# Nanobody variants against a bacterial DUF5679 domain-containing protein

Target, a bacterial DUF5679 domain-containing protein: MAILNFPEFTRDSDEFWAAIPMQYREQILSNVFCSRCREAVEIVDYSDAIIKGDLLLKGKCATCGHDVARLVEGS

Starting nanobody, numbered sequentially along the chain: QVQLVETGGGLVQPGGSLRLSCTASGFSVGLADLHWVRQAPGKGLEWLSGINSFTDDTFYADSVKGRFTISRDNAKNTLYLQMNSLQPDDTAVYFCAKDRLGISGVAEYYWGQGTQVTVSS

This is the structural model for those sequences.
């Protein structure tokens, strides 16, 4: 049973994620470039926000802890 | 629609400098992950440099680090590559590329037409 009662100000990022099958969510979270590792890494300890309809993830590289960010386009 | 147009290529002597420009439309360079890539004659693609607009990180391939500088001008919606100490091995078509990650989680790239850089005495 999904929880459907979200606060108005958090709804956009939750709704963005809710439309995405779980396997794609995992791919998204593992396709974040780390400039220190010079490769795609998993993002951890991240926050999310909607910017012009796109999802911005900001957090840490799971491998080295460097700050990383990724824009996911909702188009 | 997303478009990228590279300019600034040309013929330069060894040791010389060039600044490449990549003018973007259909998105803001300040809200994107952007890269410079080159392809030498008969060779595959070589990833040279990138900038992440959300962390302000830049990266450089070892082959160009210290000689090339990536930068951007958000007001002109343009990405730059300043290339110094050019050598014959830098001869290539240079492209800018926009990284895109959609909801499927698979990364895609948009490319410009490229600009030719030739380093020859």
């Amino acid at each position: 049973m999904a929880i459907l009662n979200f606060p108005e100000f958090t709804r956009d990022s939750d709704e963005f994620w809710a439309a995405i099958p779980m396997q794609y969510r995992e791919q998204i979270l593992s396709n974040v470039f780390c400039s220190r590792c010079r490769e795609a890494v998993e993002i951890v300890d991240y926050s999310d926000a909607i910017i012009k309809g796109d999802l911005l993830l900001k957090g840490k590289c799971a491998t080295c802890g460097h700050d990383v960010a990724r824009l996911v386009e909702g188009s | 629609q997303v478009q990228l147009v590279e300019t600034g290529g040309g013929l330069v002597q060894p040791g010389g400098s060039l600044r490449l420009s990549c003018t973007a439309s259909g998105f803001s360079v300040g809200l994107a992950d952007l890269h410079w890539v080159r392809q030498a004659p008969g060779k595959g693609l070589e990833w040279l440099s990138g900038i992440n607009s959300f962390t302000d990180d830049t990266f450089y391939a070892d082959s160009v680090k210290g000689r090339f500088t990536i930068s951007r001008d958000n007001a002109k919606n343009t990405l730059y590559l300043q290339m110094n100490s050019l050598q014959p091995d830098d001869t290539a078509v240079y492209f800018c590329a926009k990284d895109r990650l959609g909801i499927s989680g698979v990364a895609e790239y948009y490319w410009g037409q490229g600009t030719q850089v030739t380093v020859s005495s």

All structures and binding effects described here were predicted by computation, and none was measured at the bench.

1. The first design combined N52->V in CDR2 with L101->K in CDR3. N52 had hydrogen-bonded to the backbone of target A69, while L101 lay against target I28, N31 and R70 and paired its backbone with that of E73. Carrying both mutations, the binder was predicted to be greatly impaired relative to the starting design, which remained the incumbent. No reliable binding mode emerged. A lost hydrogen bond or a charge in a partly nonpolar site could have been responsible.

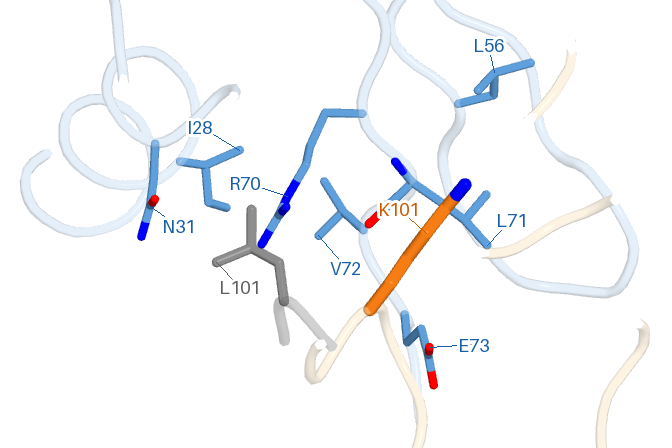
L101->K overlaid on the earlier pose near target I28, N31 and R70, with the old side chain gray, the new one orange and target residues blue. Each close-up shows one of several predicted models, with close polar atoms joined by dashes; the discussion ignores those that don't recur across predictions.

2. L101->K was next paired with A107->H, replacing the leucine beside target I28 and an alanine that only grazed target N31 and R70. With these mutations, the modelled interaction was severely undermined. Again the binder could not be placed with confidence. The shared lysine was the natural suspect, although it had not been tried alone.

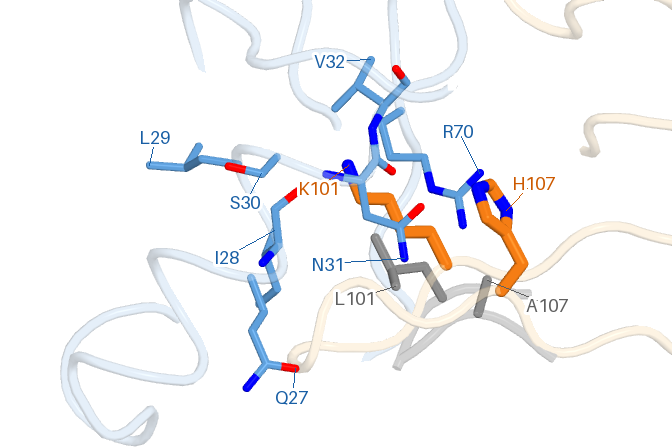
L101->K and A107->H overlaid on the earlier pose, with target Q27, I28, N31 and R70.

3. This design carried L101->F, S104->T and Y109->D. L101 had rested on target I28, N31 and R70, S104 had brushed target Y24 and Q27, and Y109 had no persistent partner. The variant behaved in the prediction as a badly compromised binder. Without a dependable complex, crowding by the phenylalanine could not be distinguished from a disturbance of the loop itself.

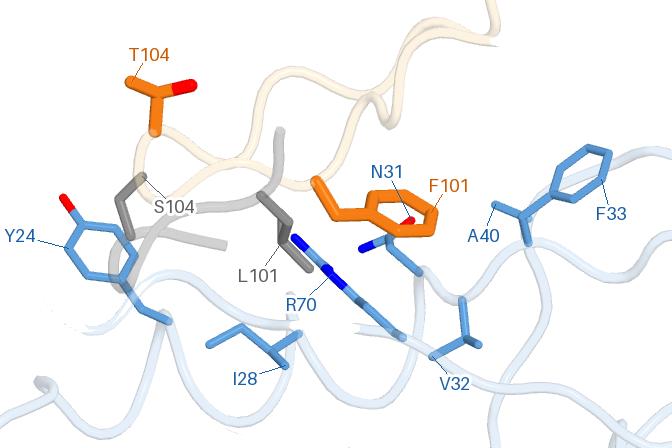
L101->F and S104->T, with target Y24, I28, N31 and R70.

4. G105->N and A107->E enlarged two small CDR3 residues. The glycine backbone had hydrogen-bonded to target N31, which the alanine touched lightly. The computed interface was likely much worse than the incumbent's, and no convincing pose was found. This stretch of the loop may have lacked room for larger side chains, or needed a backbone shape that glycine adopts easily.

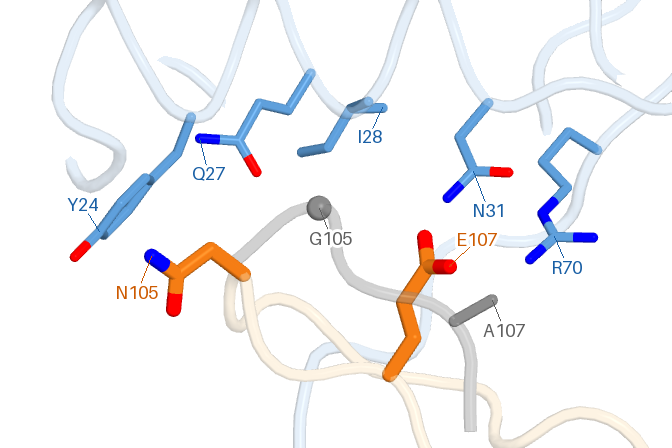
G105->N and A107->E overlaid on the earlier pose, with target Q27, N31 and R70.

5. T55->I in CDR2 came with S104->T in CDR3. T55 had sat against target V68 and A69, and S104 had skimmed target Y24 and Q27. Carrying this pair, the binder was greatly improved in predicted binding and became the incumbent. I55 covered target D67 as well as V68 and A69, while T104 leaned on target Y24 and made a backbone hydrogen bond to Q27. Fuller nonpolar contact in the two loops probably outweighed losses elsewhere, including the salt bridge from binder D33 to target R70.

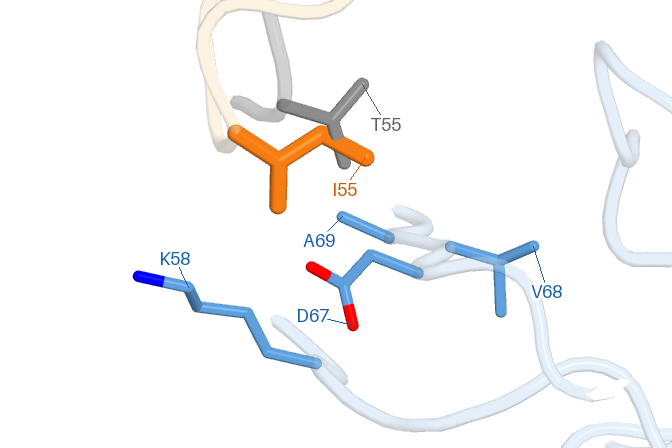
T55->I, with target K58, D67, V68 and A69.

6. N52->I and D99->L put aliphatic side chains in place of a hydrogen bond to the target A69 backbone and a salt bridge to target R70. Owing to these mutations, the predicted interaction was heavily undermined. I52 and L99 made only glancing contacts, although binder D33 regained its bridge to R70. Two specific polar interactions had apparently been traded for almost no packing.

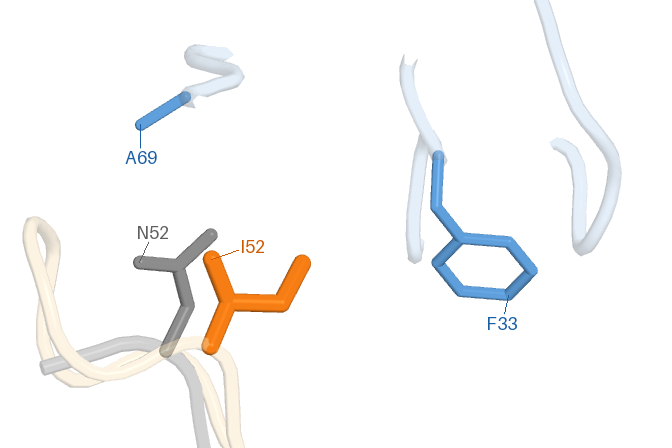
N52->I, with target F33 and A69.

7. K98->H and L101->Q changed the lysine that formed a salt bridge with target E73 and the leucine that met target I28, N31 and R70. The variant was modelled as a far poorer binder than the incumbent. H98 found no lasting contact. Q101 hydrogen-bonded to target R70 and the N31 backbone but left I28. The new bonds seemingly could not repay the loss of an ion pair and a hydrophobic contact.

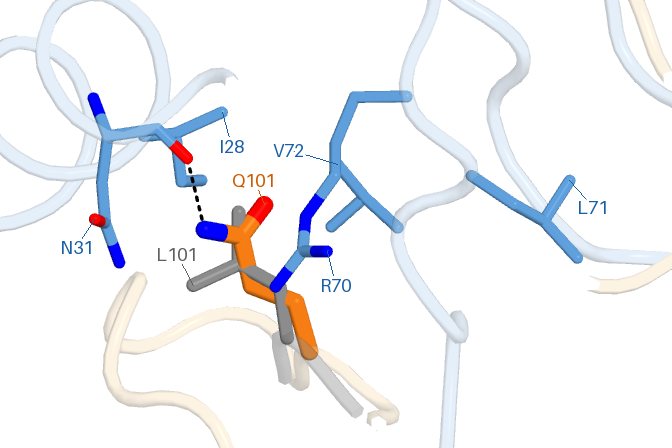
L101->Q, with target I28, N31 and R70.

8. L31->W, F59->L and L101->I altered all three CDRs. Binder L31 had touched target K52, F59 had covered target F33, S35 and R38, and L101 had reached target I28. The predicted interface was likely far worse than the incumbent's. W31 moved to target I51, L59 lost R38, and I101 exchanged I28 for target V72. All three residues stayed hydrophobic, which suggested a problem of shape without locating it.

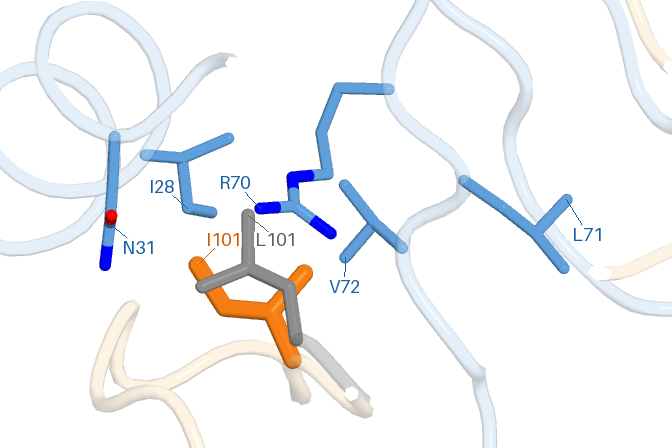
L101->I, with target I28, N31, R70 and V72.

9. N52->F, L101->T and A107->N replaced the hydrogen-bond partner of target A69 and two residues near target N31 and R70. With these mutations, the binder was expected to be severely impaired relative to the incumbent. No trustworthy pose remained to interpret, but the result was consistent with the earlier designs lacking N52.

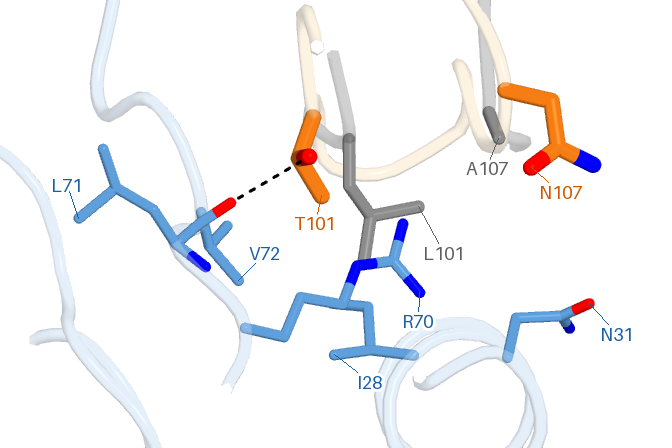
L101->T and A107->N, with target I28, N31 and R70.

10. F59->I was combined with T104->Q. F59 had lain across target F33, S35 and R38, and T104 had engaged target Y24 and Q27. As a result of the pair, the computed interaction was undermined. I59 kept the same neighbours, and Q104 still met Y24 but lost the backbone hydrogen bond to Q27. Branched threonine may have set the loop better, or the flat ring at 59 may have fitted more closely.

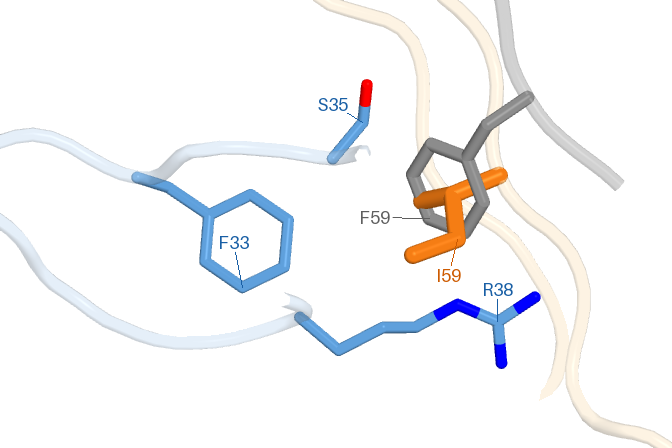
F59->I, with target F33, S35 and R38.

11. G102->R and I103->L changed adjacent CDR3 residues. G102 had only skirted target I28, V72 and E73, whereas I103 rested on target F16 and I20. The variant behaved computationally as a binder roughly equivalent to the incumbent, which was retained. R102 stayed peripheral, and L103 added target E73 and G74 to the old contacts. Gains elsewhere, such as a hydrogen bond from binder Y110 to E73, appeared to be offset by losses, including that from binder R100 to the target S75 backbone.

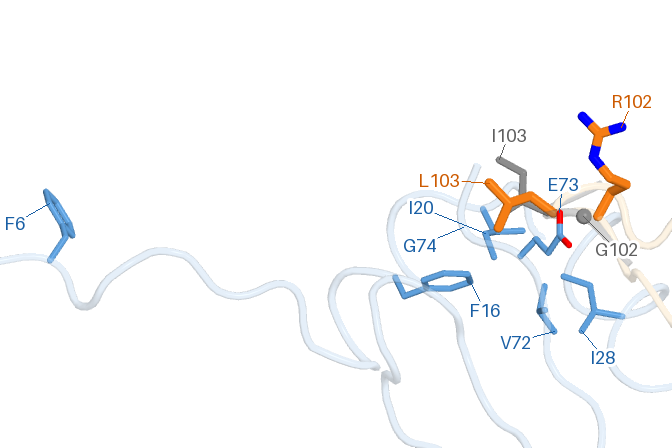
G102->R and I103->L, with target F16, I20, E73 and G74.

12. G102->L and I103->F revisited the loosely engaged glycine and the isoleucine on target F16 and I20. The modelled interface was likely about equal to that of the incumbent, and neither mutation was kept. L102 scarcely met the target, F103 held I20 without F16, and binder L101 picked up target V72. Position 102 seemed to accept very different side chains because they had little to do at the interface.

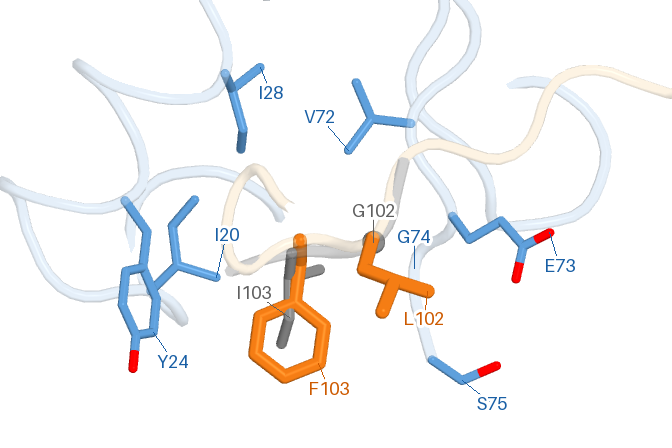
G102->L and I103->F, with target I20, Y24, I28 and V72.

13. L101->V shortened the side chain lying on target I28, N31 and R70, and A107->T added a hydroxyl where alanine had barely reached N31 and R70. Carrying both, the binder was improved in predicted binding and took over as the incumbent. V101 gave up I28 and N31 but kept R70 and the backbone pairing with target E73, while T107 hydrogen-bonded to N31. The smaller valine may have made room for that bond, though the two contributions were not separated.

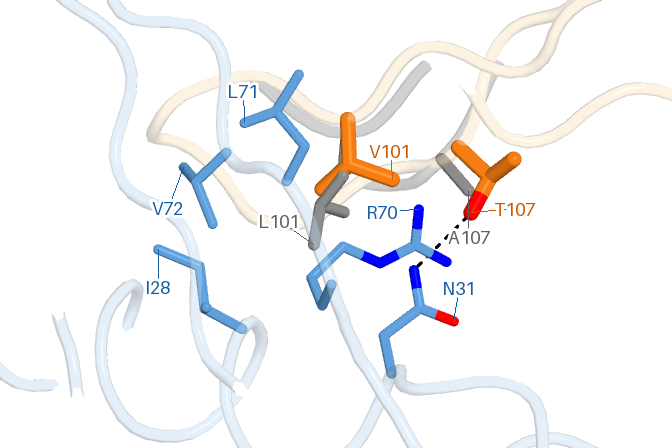
L101->V and A107->T, with target I28, N31 and R70.

14. D33->H, D99->E and I103->Y came together. Binder D33 had no stable contact in the incumbent, D99 bridged to target R70, and I103 touched target F16 and I20. Through these mutations the predicted interaction was reinforced, and all three were carried forward. H33 settled against target F33, E99 preserved the salt bridge, and Y103 kept only I20, while binder R100 lost its bridge to target E73. The new ring contact at 33 was a plausible source of the gain, as was the longer reach of glutamate.

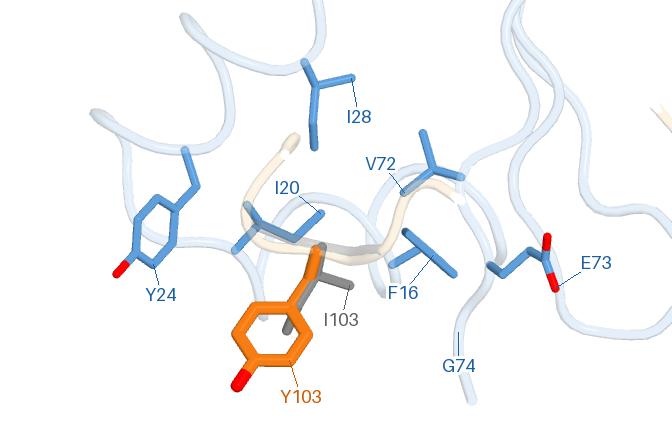
I103->Y, with target F16, I20, Y24 and I28.

15. D57->T was paired with V106->L. D57 had hydrogen-bonded to target S35 and H66, and V106 had just grazed target Q27 and N31. The variant was predicted to behave as a weaker binder than the incumbent. T57 made neither hydrogen bond, L106 gained nothing, and binder H33 slipped off target F33. Most likely a single hydroxyl could not stand in for a carboxylate serving two partners.

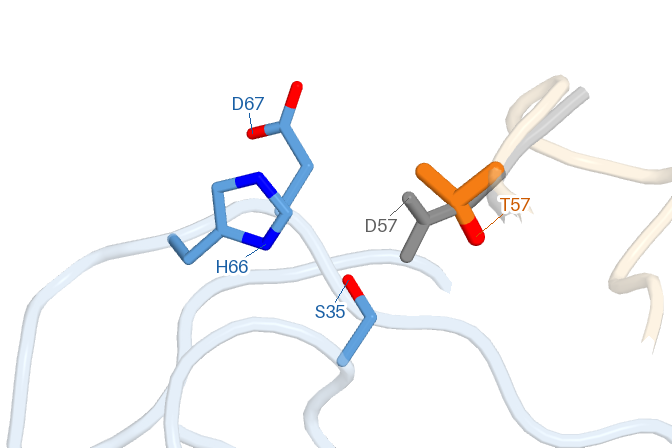
D57->T, with target S35, H66 and D67.

16. This design carried N52->Y, G102->I and Y103->F. N52 had bonded to the target A69 backbone, G102 had little contact, and Y103 lay on target I20. The computed interface was likely much worse than the incumbent's. Y52 met target F33, which binder H33 lost, while I102 stayed marginal and F103 added target Y24. Since similar changes at 102 and 103 had been tolerated, the ring at 52 was the probable cause, sacrificing the hydrogen bond and perhaps displacing H33.

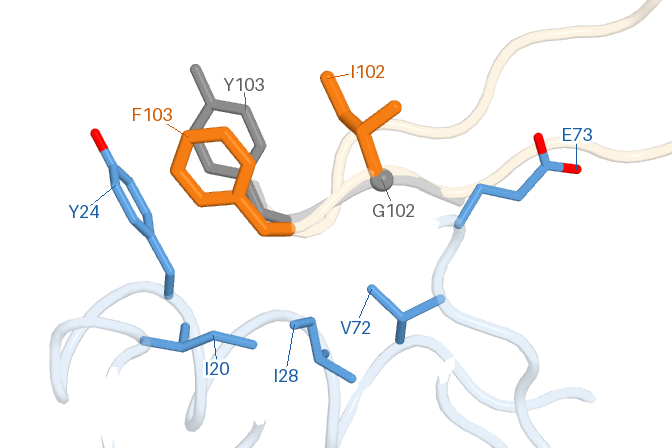
G102->I and Y103->F, with target I20, Y24, I28 and V72.

17. H33->D and Y103->I restored two starting residues, alongside V101->F. H33 had contacted target F33, Y103 target I20, and V101 target R70 and E73. Carrying these mutations, the binder was impaired in modelled binding relative to the incumbent. F101 spread over target I28, N31, R70 and V72, and I103 regained target F16, but D33 left F33 and binder T107 lost its hydrogen bond to N31. Broader hydrophobic coverage apparently did not compensate, and the ring may have obstructed T107.

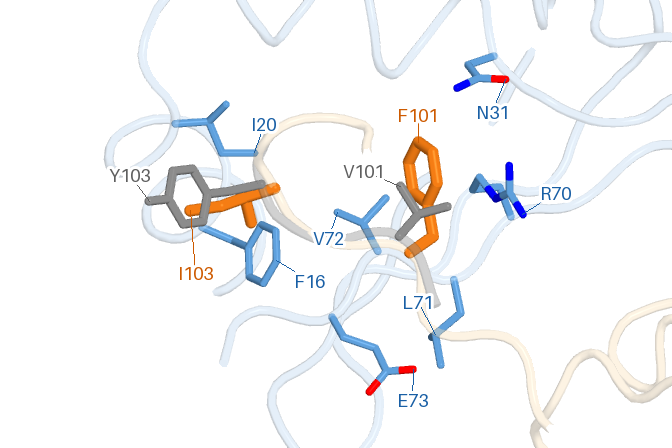
V101->F and Y103->I, with target F16, I20, N31 and R70.

18. N52->W, G102->F and Y103->M replaced the asparagine bonded to target A69, the lightly touching glycine and the tyrosine on target I20. Due to these mutations, the predicted interaction was strongly undermined, and the incumbent stood. W52 took over target F33 from binder H33, F102 remained peripheral, and M103 touched target F16 and I20. Binder K98 and R100 also lost their polar links to target E73 and S75, suggesting that bulk at 52 had shifted the wider interface.

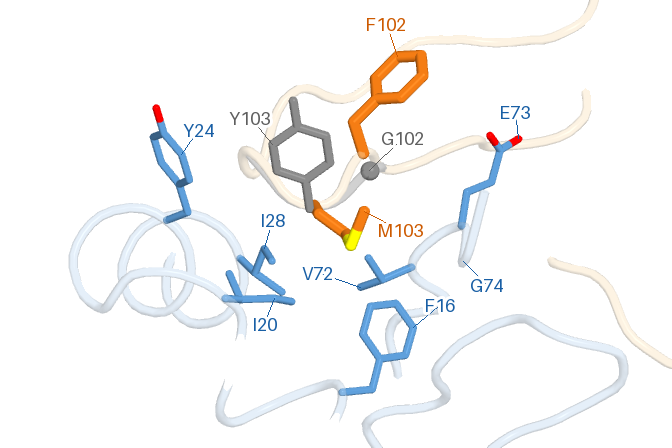
G102->F and Y103->M, with target F16, I20, V72 and E73.

The best overall was design 14, which carried D33->H, T55->I, D99->E, L101->V, I103->Y, S104->T and A107->T. Its complex was modelled with confidence, and its predicted binding was far better than that of the start.

Final nanobody: QVQLVETGGGLVQPGGSLRLSCTASGFSVGLAHLHWVRQAPGKGLEWLSGINSFIDDTFYADSVKGRFTISRDNAKNTLYLQMNSLQPDDTAVYFCAKERVGYTGVTEYYWGQGTQVTVSS

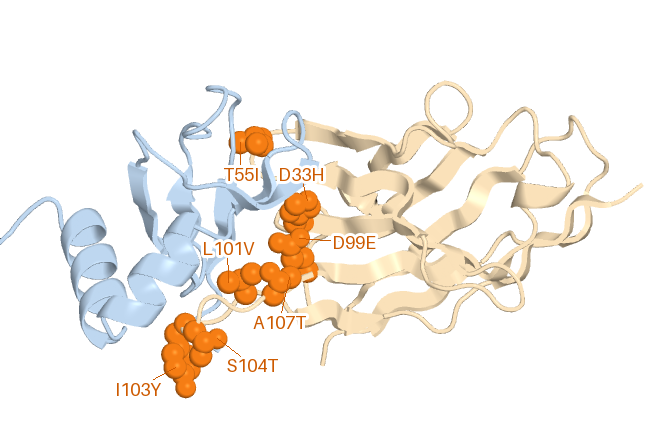
The final complex, with the target pale blue, the binder pale orange and side chains that differ from the start as orange spheres.

Against this target, the predictions favored precise polar anchors surrounded by well-fitted nonpolar contacts. In CDR2, that meant asparagine at 52 for the target A69 backbone, aspartate at 57 for target S35 and H66, and hydrophobic residues nearby: F54 on target L56 and L71, I55 along target D67 to A69, and F59 on target F33, joined there by H33 from CDR1. Framework Y60 and D62 held target R38.

In CDR3, they favored lysine at 98 and an acid at 99, opposite target E73 and R70, and a compact valine at 101 with its backbone paired to E73. Threonines at 104 and 107 and glycine at 105 served target Y24, Q27 and N31. Position 103 accepted several aliphatic or aromatic side chains against target I20, while enlarging 102 brought no evident benefit.

The changes to avoid, by these predictions, were hydrophobic or aromatic replacements at 52, charged, polar or aromatic residues at 101, and removal of the charged anchors at 57, 98 and 99. Every design changed several residues at once, so each of these preferences remained an inference from combinations.